# Tuning a minibinder against chorismate mutase

The target, chorismate mutase from Atribacterota (possibly a single domain of it): MEKKVRGIRGATVVEKDDKEEIKKAAKELFDLLLRENNISPSEIVAVFITATPDLHSTFPAEAIRERDEFRYIPFICAQEMRVEGALEKCIRFLVLAYTDKDQIDIHHLYLGKASSLREDLSRRENL

The starting minibinder, 65 residues long: DNYKHVDIFVNDVKHDPEEEIYTFYLTAIFEGEKYEFKIYAMDPGATEEQHLPLVKLFVKIYLNQ

Modelled complex:
């Protein structure tokens, strides 16, 4: 089967701008994205992570980069622009990875209050 | 795929050798609007030039969302 690079999207929210809570949420979301899409670490091309402006206690990527199996994966991180009415305390992932899945078979994960973002999925394209 | 063009200008780049983090300060022009970005690139052993393509890809994806 031929593998192609696909974008795998996810988001989660935390209750507080707290280092340990942010790291735990980021780790949980990342592990689920890989498991639900059957992605091994060697298949990951790059990870893009954003956080809303109300989260600044730590880099969410720290929870992932400290693990040896992900040490050499490129991480690009940024703070989201502040938008009135936008979801607060949100961490978003875009994982670029090789997979033999078709675009419609990719499992995008929107956890907790971030599930409201799922309604836009049909209007937004995967990579 | 159907990403609209973004003009990207690198204003400054800072490197933290102990944490191996590059911080890019960028100005992007998209559909006539100016955006300023502070982007952290984290890839052990990569140079500024090696980070830049992914940093630009991120900006393009983010603004086209």
């Amino acid at each position: 089967m031929e593998k192609k690079v696909r974008g795998i999207r996810g988001a989660t929210v935390v209750e507080k701008d707290d280092k340990e809570e942010i790291k735990k949420a980021a780790k949980e979301l990342f592990d689920l994205l890989l498991r639900e899409n059957n992605i091994s670490p060697s298949e990951i091309v790059a990870v893009f992570i954003t956080a809303t402006p109300d989260l600044h206690s730590t880099f969410p990527a720290e929870a992932i980069r400290e693990r040896d199996e992900f040490r050499y994966i490129p991480f690009i991180c940024a703070q989201e622009m502040r938008v009135e009415g936008a979801l607060e305390k949100c961490i978003r992932f875009l994982v670029l990875a090789y997979t033999d899945k078709d675009q419609i078979d990719i499992h995008h994960l929107y956890l907790g209050k971030a599930s409201s973002l799922r309604e836009d999925l049909s209007r937004r394209e995967n990579l | 795929d159907n990403y609209k063009h973004v003009d990207i200008f690198v204003n400054d780049v800072k490197h933290d050798p102990e944490e191996e983090i590059y911080t890019f300060y960028l100005t992007a022009i998209f559909e006539g609007e100016k955006y300023e970005f502070k982007i952290y690139a984290m890839d052990p052993g990569a140079t500024e030039e090696q980070h830049l393509p992914l940093v630009k890809l991120f900006v393009k994806i983010y603004l086209n969302q």

The site centered on a target strand running from F75 to A78. The binder's third strand lay alongside it, with backbone hydrogen bonds from binder Y40 to target C77 and from binder M42 to target F75. The binder's helix covered a largely hydrophobic patch around target F48 and I76, while target P74 and M81 flanked the strand.

All structures and binding outcomes here came from modelling and scoring the interfaces, with nothing measured. Each variant was built on, and compared with, the best design so far, called the baseline. Mutations always refer to binder residues.

## 1. D1F and E20I

Both old residues were peripheral: D1 grazed target E125, and E20 grazed target R65. Predicted binding was essentially unchanged, so the baseline stood. F1 found no steady partner and I20 only brushed R65, although neighboring binder I21 now packed against target F59. The added hydrophobic side chains apparently had little to bury themselves against.

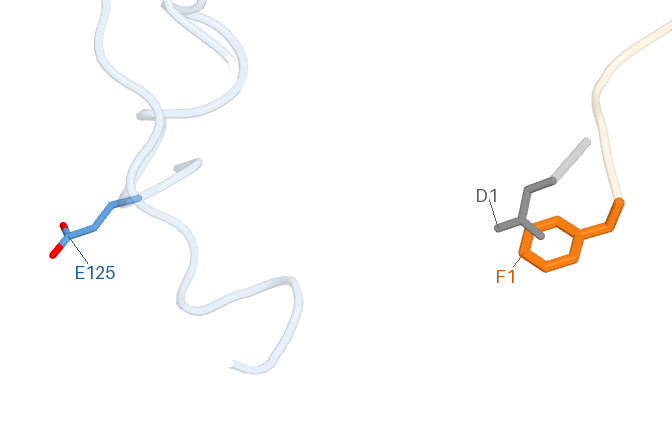
D1F near target E125, with the old side chain gray, the new one orange and target residues blue. Only one of the repeated predictions is pictured each time, with dashes for its possible hydrogen bonds; the text counts only contacts that most of the models share.

## 2. Y3I and I39F

Y3 rested on target L127, and I39, in the pairing strand, lightly touched target I76, C77 and A78. These mutations were predicted to diminish binding sharply. The model could not place the variant with confidence. A phenyl ring may have crowded the paired strands, though losing the tyrosine could also have mattered.

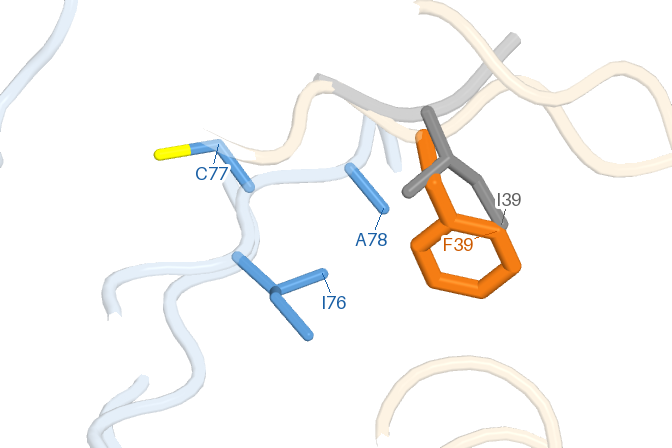
I39F beside target I76, C77 and A78.

## 3. A41W and Q65E

A41, also in the pairing strand, skimmed target F75 and I76, while the terminal Q65 skimmed target R9 and R124. The variant was expected to be a much weaker binder, and no reliable pose emerged. Glutamate should suit nearby arginines, so the likelier culprit was tryptophan in a space that had held only a methyl group.

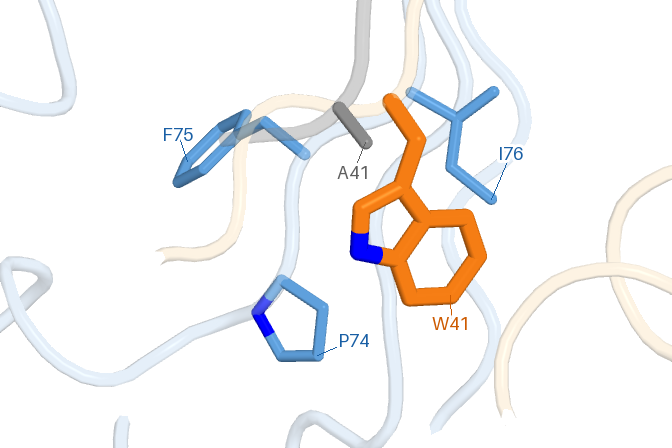
A41W beside target P74, F75 and I76.

## 4. Y3G and Y62D

Y3 lay against target L127. Y62, on the helix, packed against target M81 and hydrogen-bonded to its backbone. This variant was far less likely to bind, by the model, and its placement was uncertain. Glycine offers no side chain for packing, and aspartate is short and charged, so either mutation could have removed an anchor.

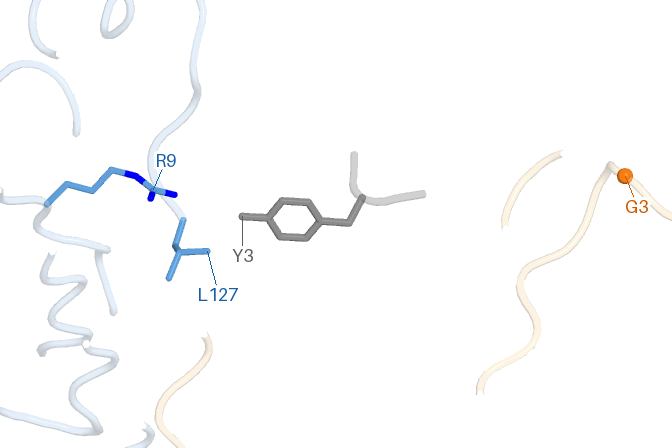
Y3G near target R9 and L127, with the variant overlaid on the baseline's pose.

## 5. D43Q and L57I

D43, in the loop after the pairing strand, packed against target P74, and helix residue L57 against target F48. Together the mutations were predicted to boost binding greatly, and both entered the baseline.

Q43 kept the P74 contact and added a hydrogen bond to the backbone of target Y72. I57 still met F48, while binder M42 stopped packing against target F75. The new bond was the most plausible gain, since glutamine is longer than aspartate and can donate hydrogen bonds.

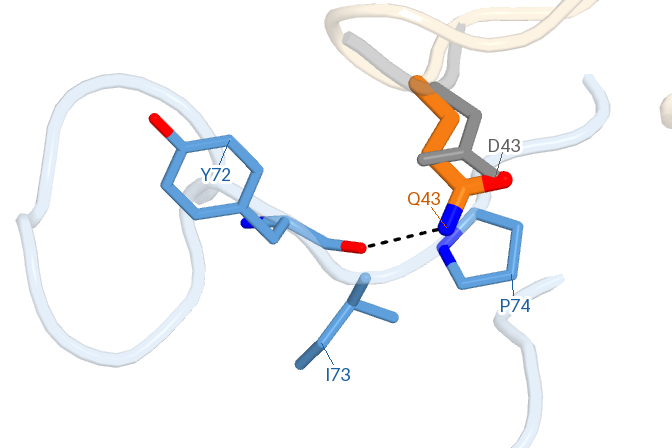
D43Q beside target Y72, I73 and P74.

## 6. Y40E and P44Y

Y40 packed against target F59 and C77 as well as pairing with the C77 backbone. P44 sat against target R71 and Y72. Predicted binding was greatly reduced, and the model settled on no trustworthy arrangement. Glutamate probably suited the nonpolar surface poorly, and replacing proline may have loosened the loop carrying Q43.

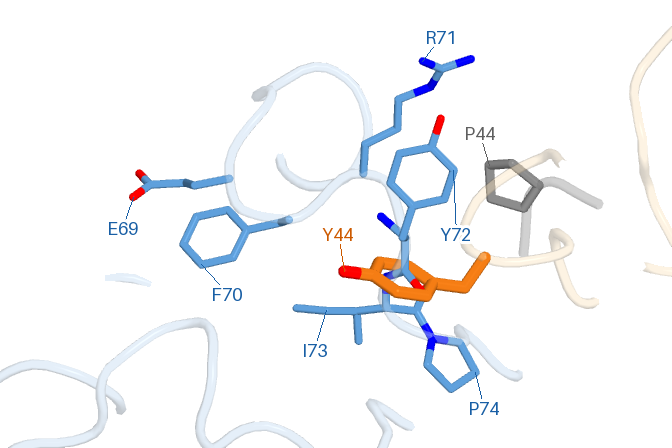
P44Y near target E69 through P74, with the variant overlaid on the baseline's pose.

## 7. E19K and I57L

Loop residue E19 barely reached target R65, and I57 packed against target F48. The variant was superior by the score and became the baseline.

K19 still only grazed R65. The restored L57 packed against F48, and binder L54 now did too, so leucine may have seated the helix better, though the charge reversal could have contributed. Because isoleucine proved dispensable, D43Q looked all the more like the source of variant 5's gain.

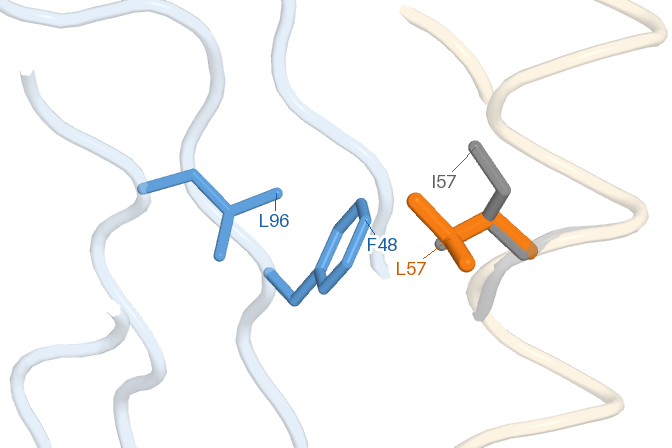
I57L beside target F48 and L96.

## 8. L54I and F58W

These helix residues covered the hydrophobic patch: L54 touched target A46, F48, P74 and I76, and F58 touched target F48, T50, I76 and A78. The variant was far inferior by the score.

W58 kept the same partners, but I54 lost A46, and binder L57 and I61 both came off F48. The larger ring or the isoleucine's branching near the backbone may have shifted the helix away from its close fit.

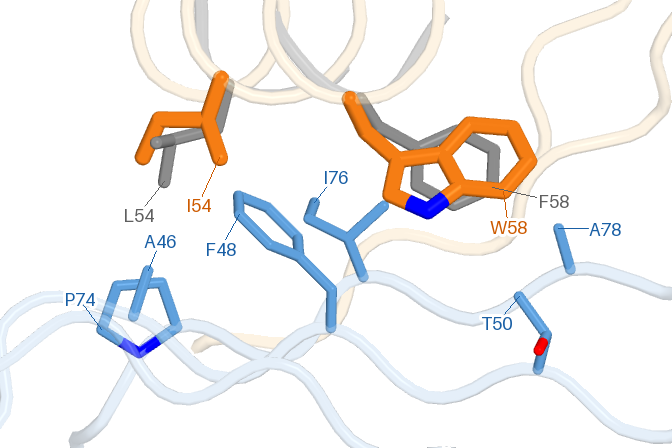
F58W and L54I against target A46, F48, T50, P74, I76 and A78.

## 9. H51N and K56E

Neither of these helix residues had a steady target contact. The pair was predicted to diminish binding substantially. The replacements made no steady contacts either, yet binder Q43 lost its hydrogen bond to target Y72, and binder L54 left target F48. The effect seemed indirect, and the contacts did not reveal its origin.

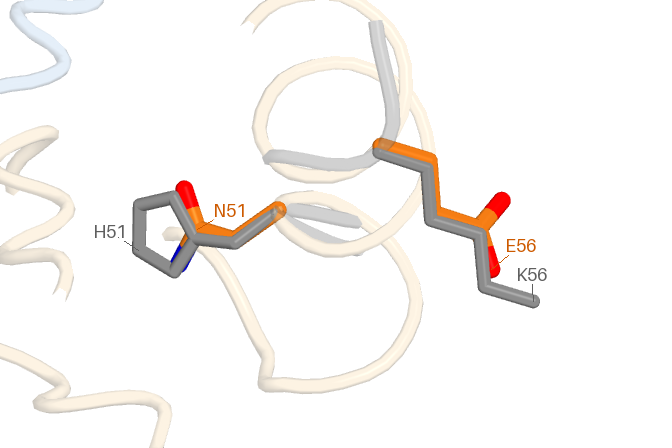
H51N and K56E, with no target residue close enough to show.

## 10. E20A and M42L

In the current baseline, E20 formed a salt bridge with target R71. M42 packed against target F59, R65 and C77 and paired with the F75 backbone. A much weaker binder was expected from these mutations.

A20 lost the salt bridge. L42 kept the backbone bond and packed against R65 and F75, but gave up F59 and C77; binder L54 also left target F48. Branched leucine probably lacked methionine's flexible reach, although the lost charge pair may have shared the blame.

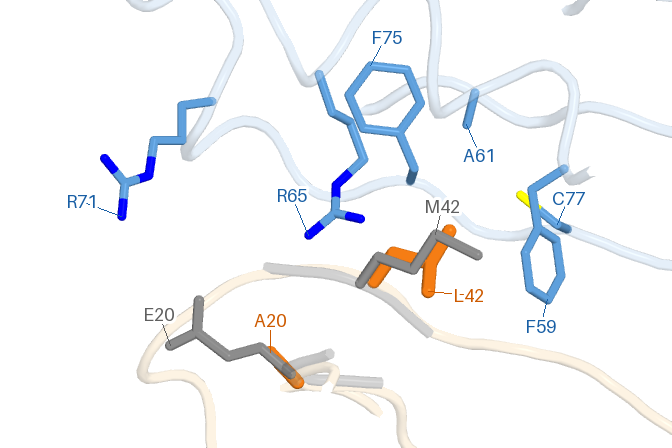
M42L and E20A near target F59, A61, R65, R71, F75 and C77.

## 11. E36L and Y62V

Strand residue E36 only brushed target M81, whereas Y62 both packed against it and bonded to its backbone. Predicted binding fell steeply.

Neither replacement held a steady contact. Binder Y35 and F37 also lost M81, and binder L54 lost target F48. Together with variant 4, this suggested that Y62 secured an aromatic cluster around M81 that shorter side chains could not maintain.

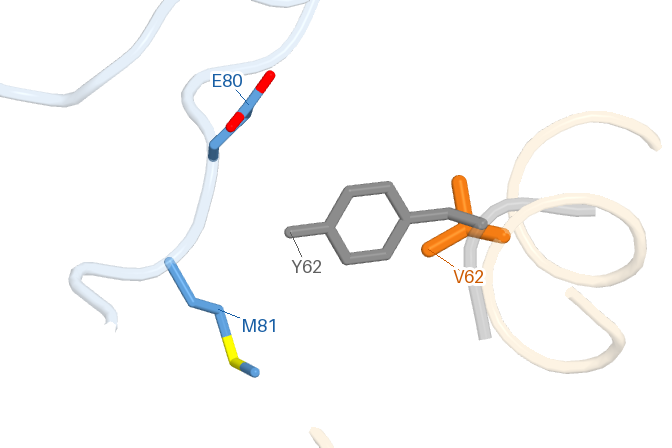
Y62V near target E80 and M81.

## 12. E20Q and Q43T

E20 paired with target R71, while Q43 bonded to the target Y72 backbone and packed against P74. By the model, the variant was much less likely to bind.

Neutral Q20 lost the salt bridge and merely grazed target R65. T43 retained P74 but lost the Y72 bond, presumably being too short. Binder M42 gained a backbone hydrogen bond to R65, and binder L54 left target F48. With two polar links gone together, neither could be singled out.

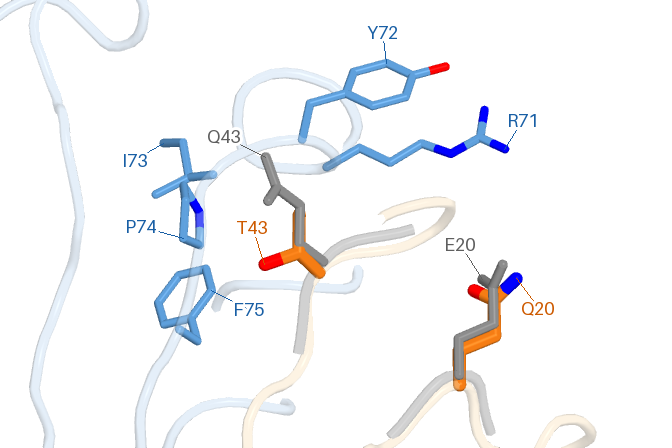
Q43T and E20Q near target R71, Y72, I73, P74 and F75.

## 13. D1S and H51L

Neither D1, at the chain's start, nor H51, on the helix, touched the target steadily. This variant was expected to be a stronger binder, and both mutations were carried forward.

S1 and L51 made no steady contacts, so the interface did not explain the gain. Leucine may have stabilized the helix. Binder L54 lost target F48 here too, which argued against that contact being the key to earlier outcomes.

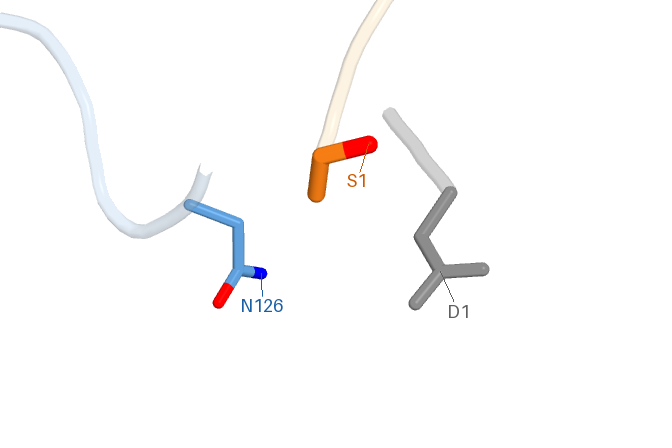
D1S near target N126.

## 14. N2R and Q43W

N2 grazed target E125, and Q43 held its Y72 backbone bond and P74 contact. The score was about level, so the baseline was retained.

R2 had no steady partner, while W43 preserved both of glutamine's interactions. Tryptophan's ring NH can also donate a hydrogen bond, suggesting that reach and a donor mattered more here than size.

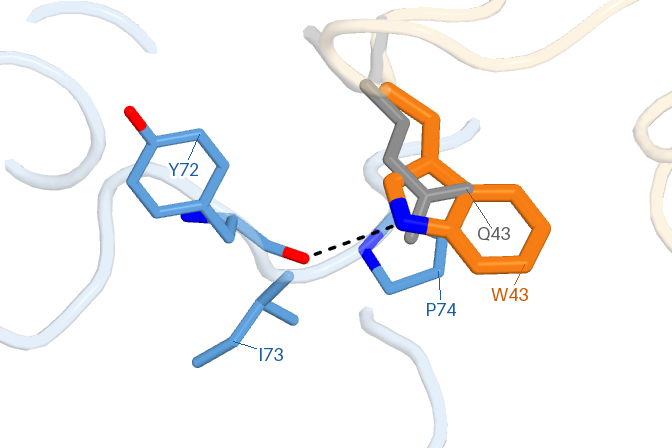
Q43W beside target Y72, I73 and P74.

## 15. S1P and Y40M

S1 had no steady contact, while Y40 lay against target F59 and C77. Predicted binding was reduced.

P1 remained uninvolved. M40 kept the backbone pairing and the F59 contact but no longer packed against C77. A slender chain probably covered this surface less well than a flat ring.

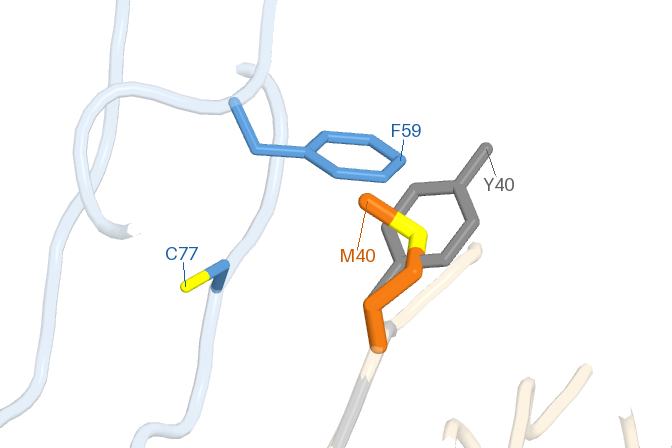
Y40M beside target F59 and C77.

## 16. I39L and A41L

I39 lightly touched target I76, C77 and A78, and A41 lightly touched target F75 and I76. The result was markedly inferior by the score.

L39 slipped away from I76, which L41 now packed against, and binder F37 lost target M81. As in variants 2 and 3, altering this face of the strand may have disturbed a tight fit. Residues with only light contacts need not have room to spare.

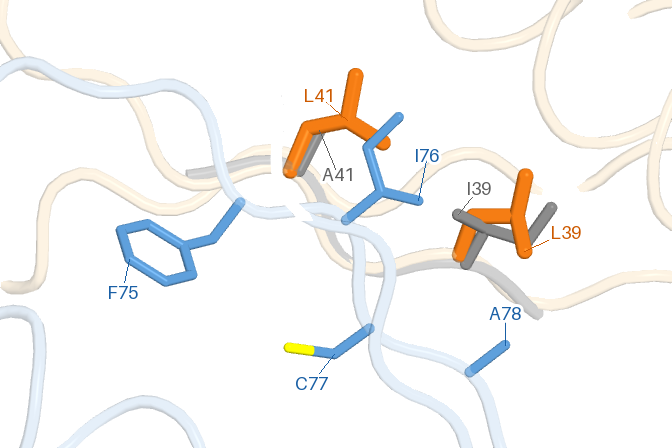
I39L and A41L along target F75, I76, C77 and A78.

## 17. Y40W and Q43V

Y40 covered target F59 and C77, and Q43 engaged target Y72 and P74. The variant was predicted to be a weaker binder and was not kept.

W40 retained its contacts and added target A78. V43 packed against target Y72, I73 and P74, but its side chain could not hydrogen-bond. The extra packing apparently did not repay the lost bond, though a cost from W40 could not be excluded.

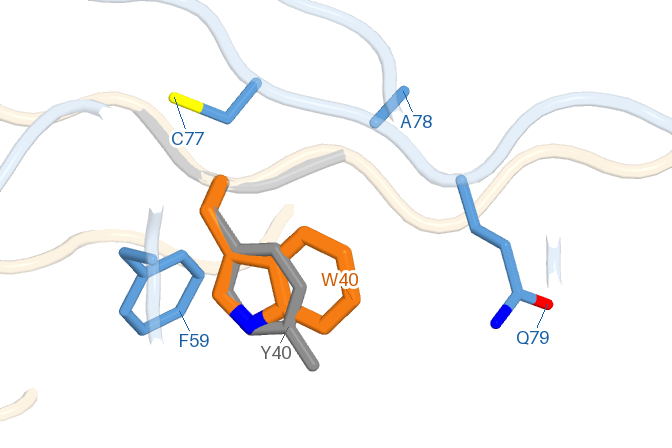
Y40W beside target F59, C77, A78 and Q79.

## The final design and what the target favors

The best design overall was variant 13: SNYKHVDIFVNDVKHDPEKEIYTFYLTAIFEGEKYEFKIYAMQPGATEEQLLPLVKLFVKIYLNQ

It differed from the start by D1S, E19K, D43Q and H51L. Its modelled interface was confident, and its predicted binding was greatly improved.

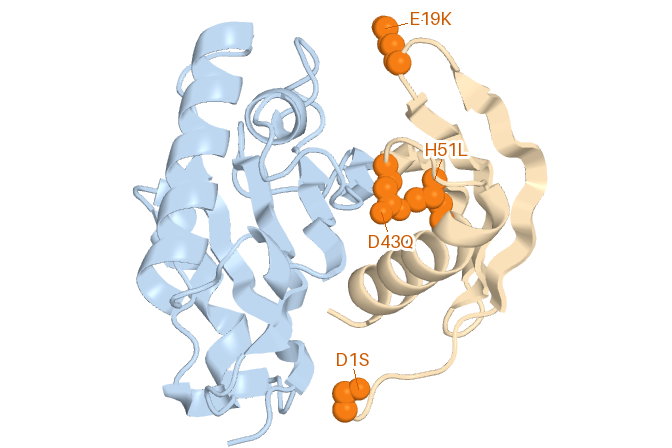
The final complex, with the target pale blue, the binder pale orange and side chains that differ from the start as orange spheres.

The predictions favored a binder strand paired with target F75 and C77, carrying tyrosine at 40 and flexible methionine at 42 against target F59 and C77. At binder position 43, they favored a long hydrogen-bond donor, glutamine or tryptophan, reaching the target Y72 backbone. Binder E20 may have helped by pairing with target R71.

On the helix, they favored the closely fitted hydrophobic set of L54, L57, F58 and I61 over the patch around target F48 and I76. Binder Y62, with Y35 and F37, held target M81.

Since mutations came in pairs, the cautions remain inferences. The predictions argued against added bulk at binder positions 39, 41 and 58, negative charge at 40, and short side chains at 43 or 62.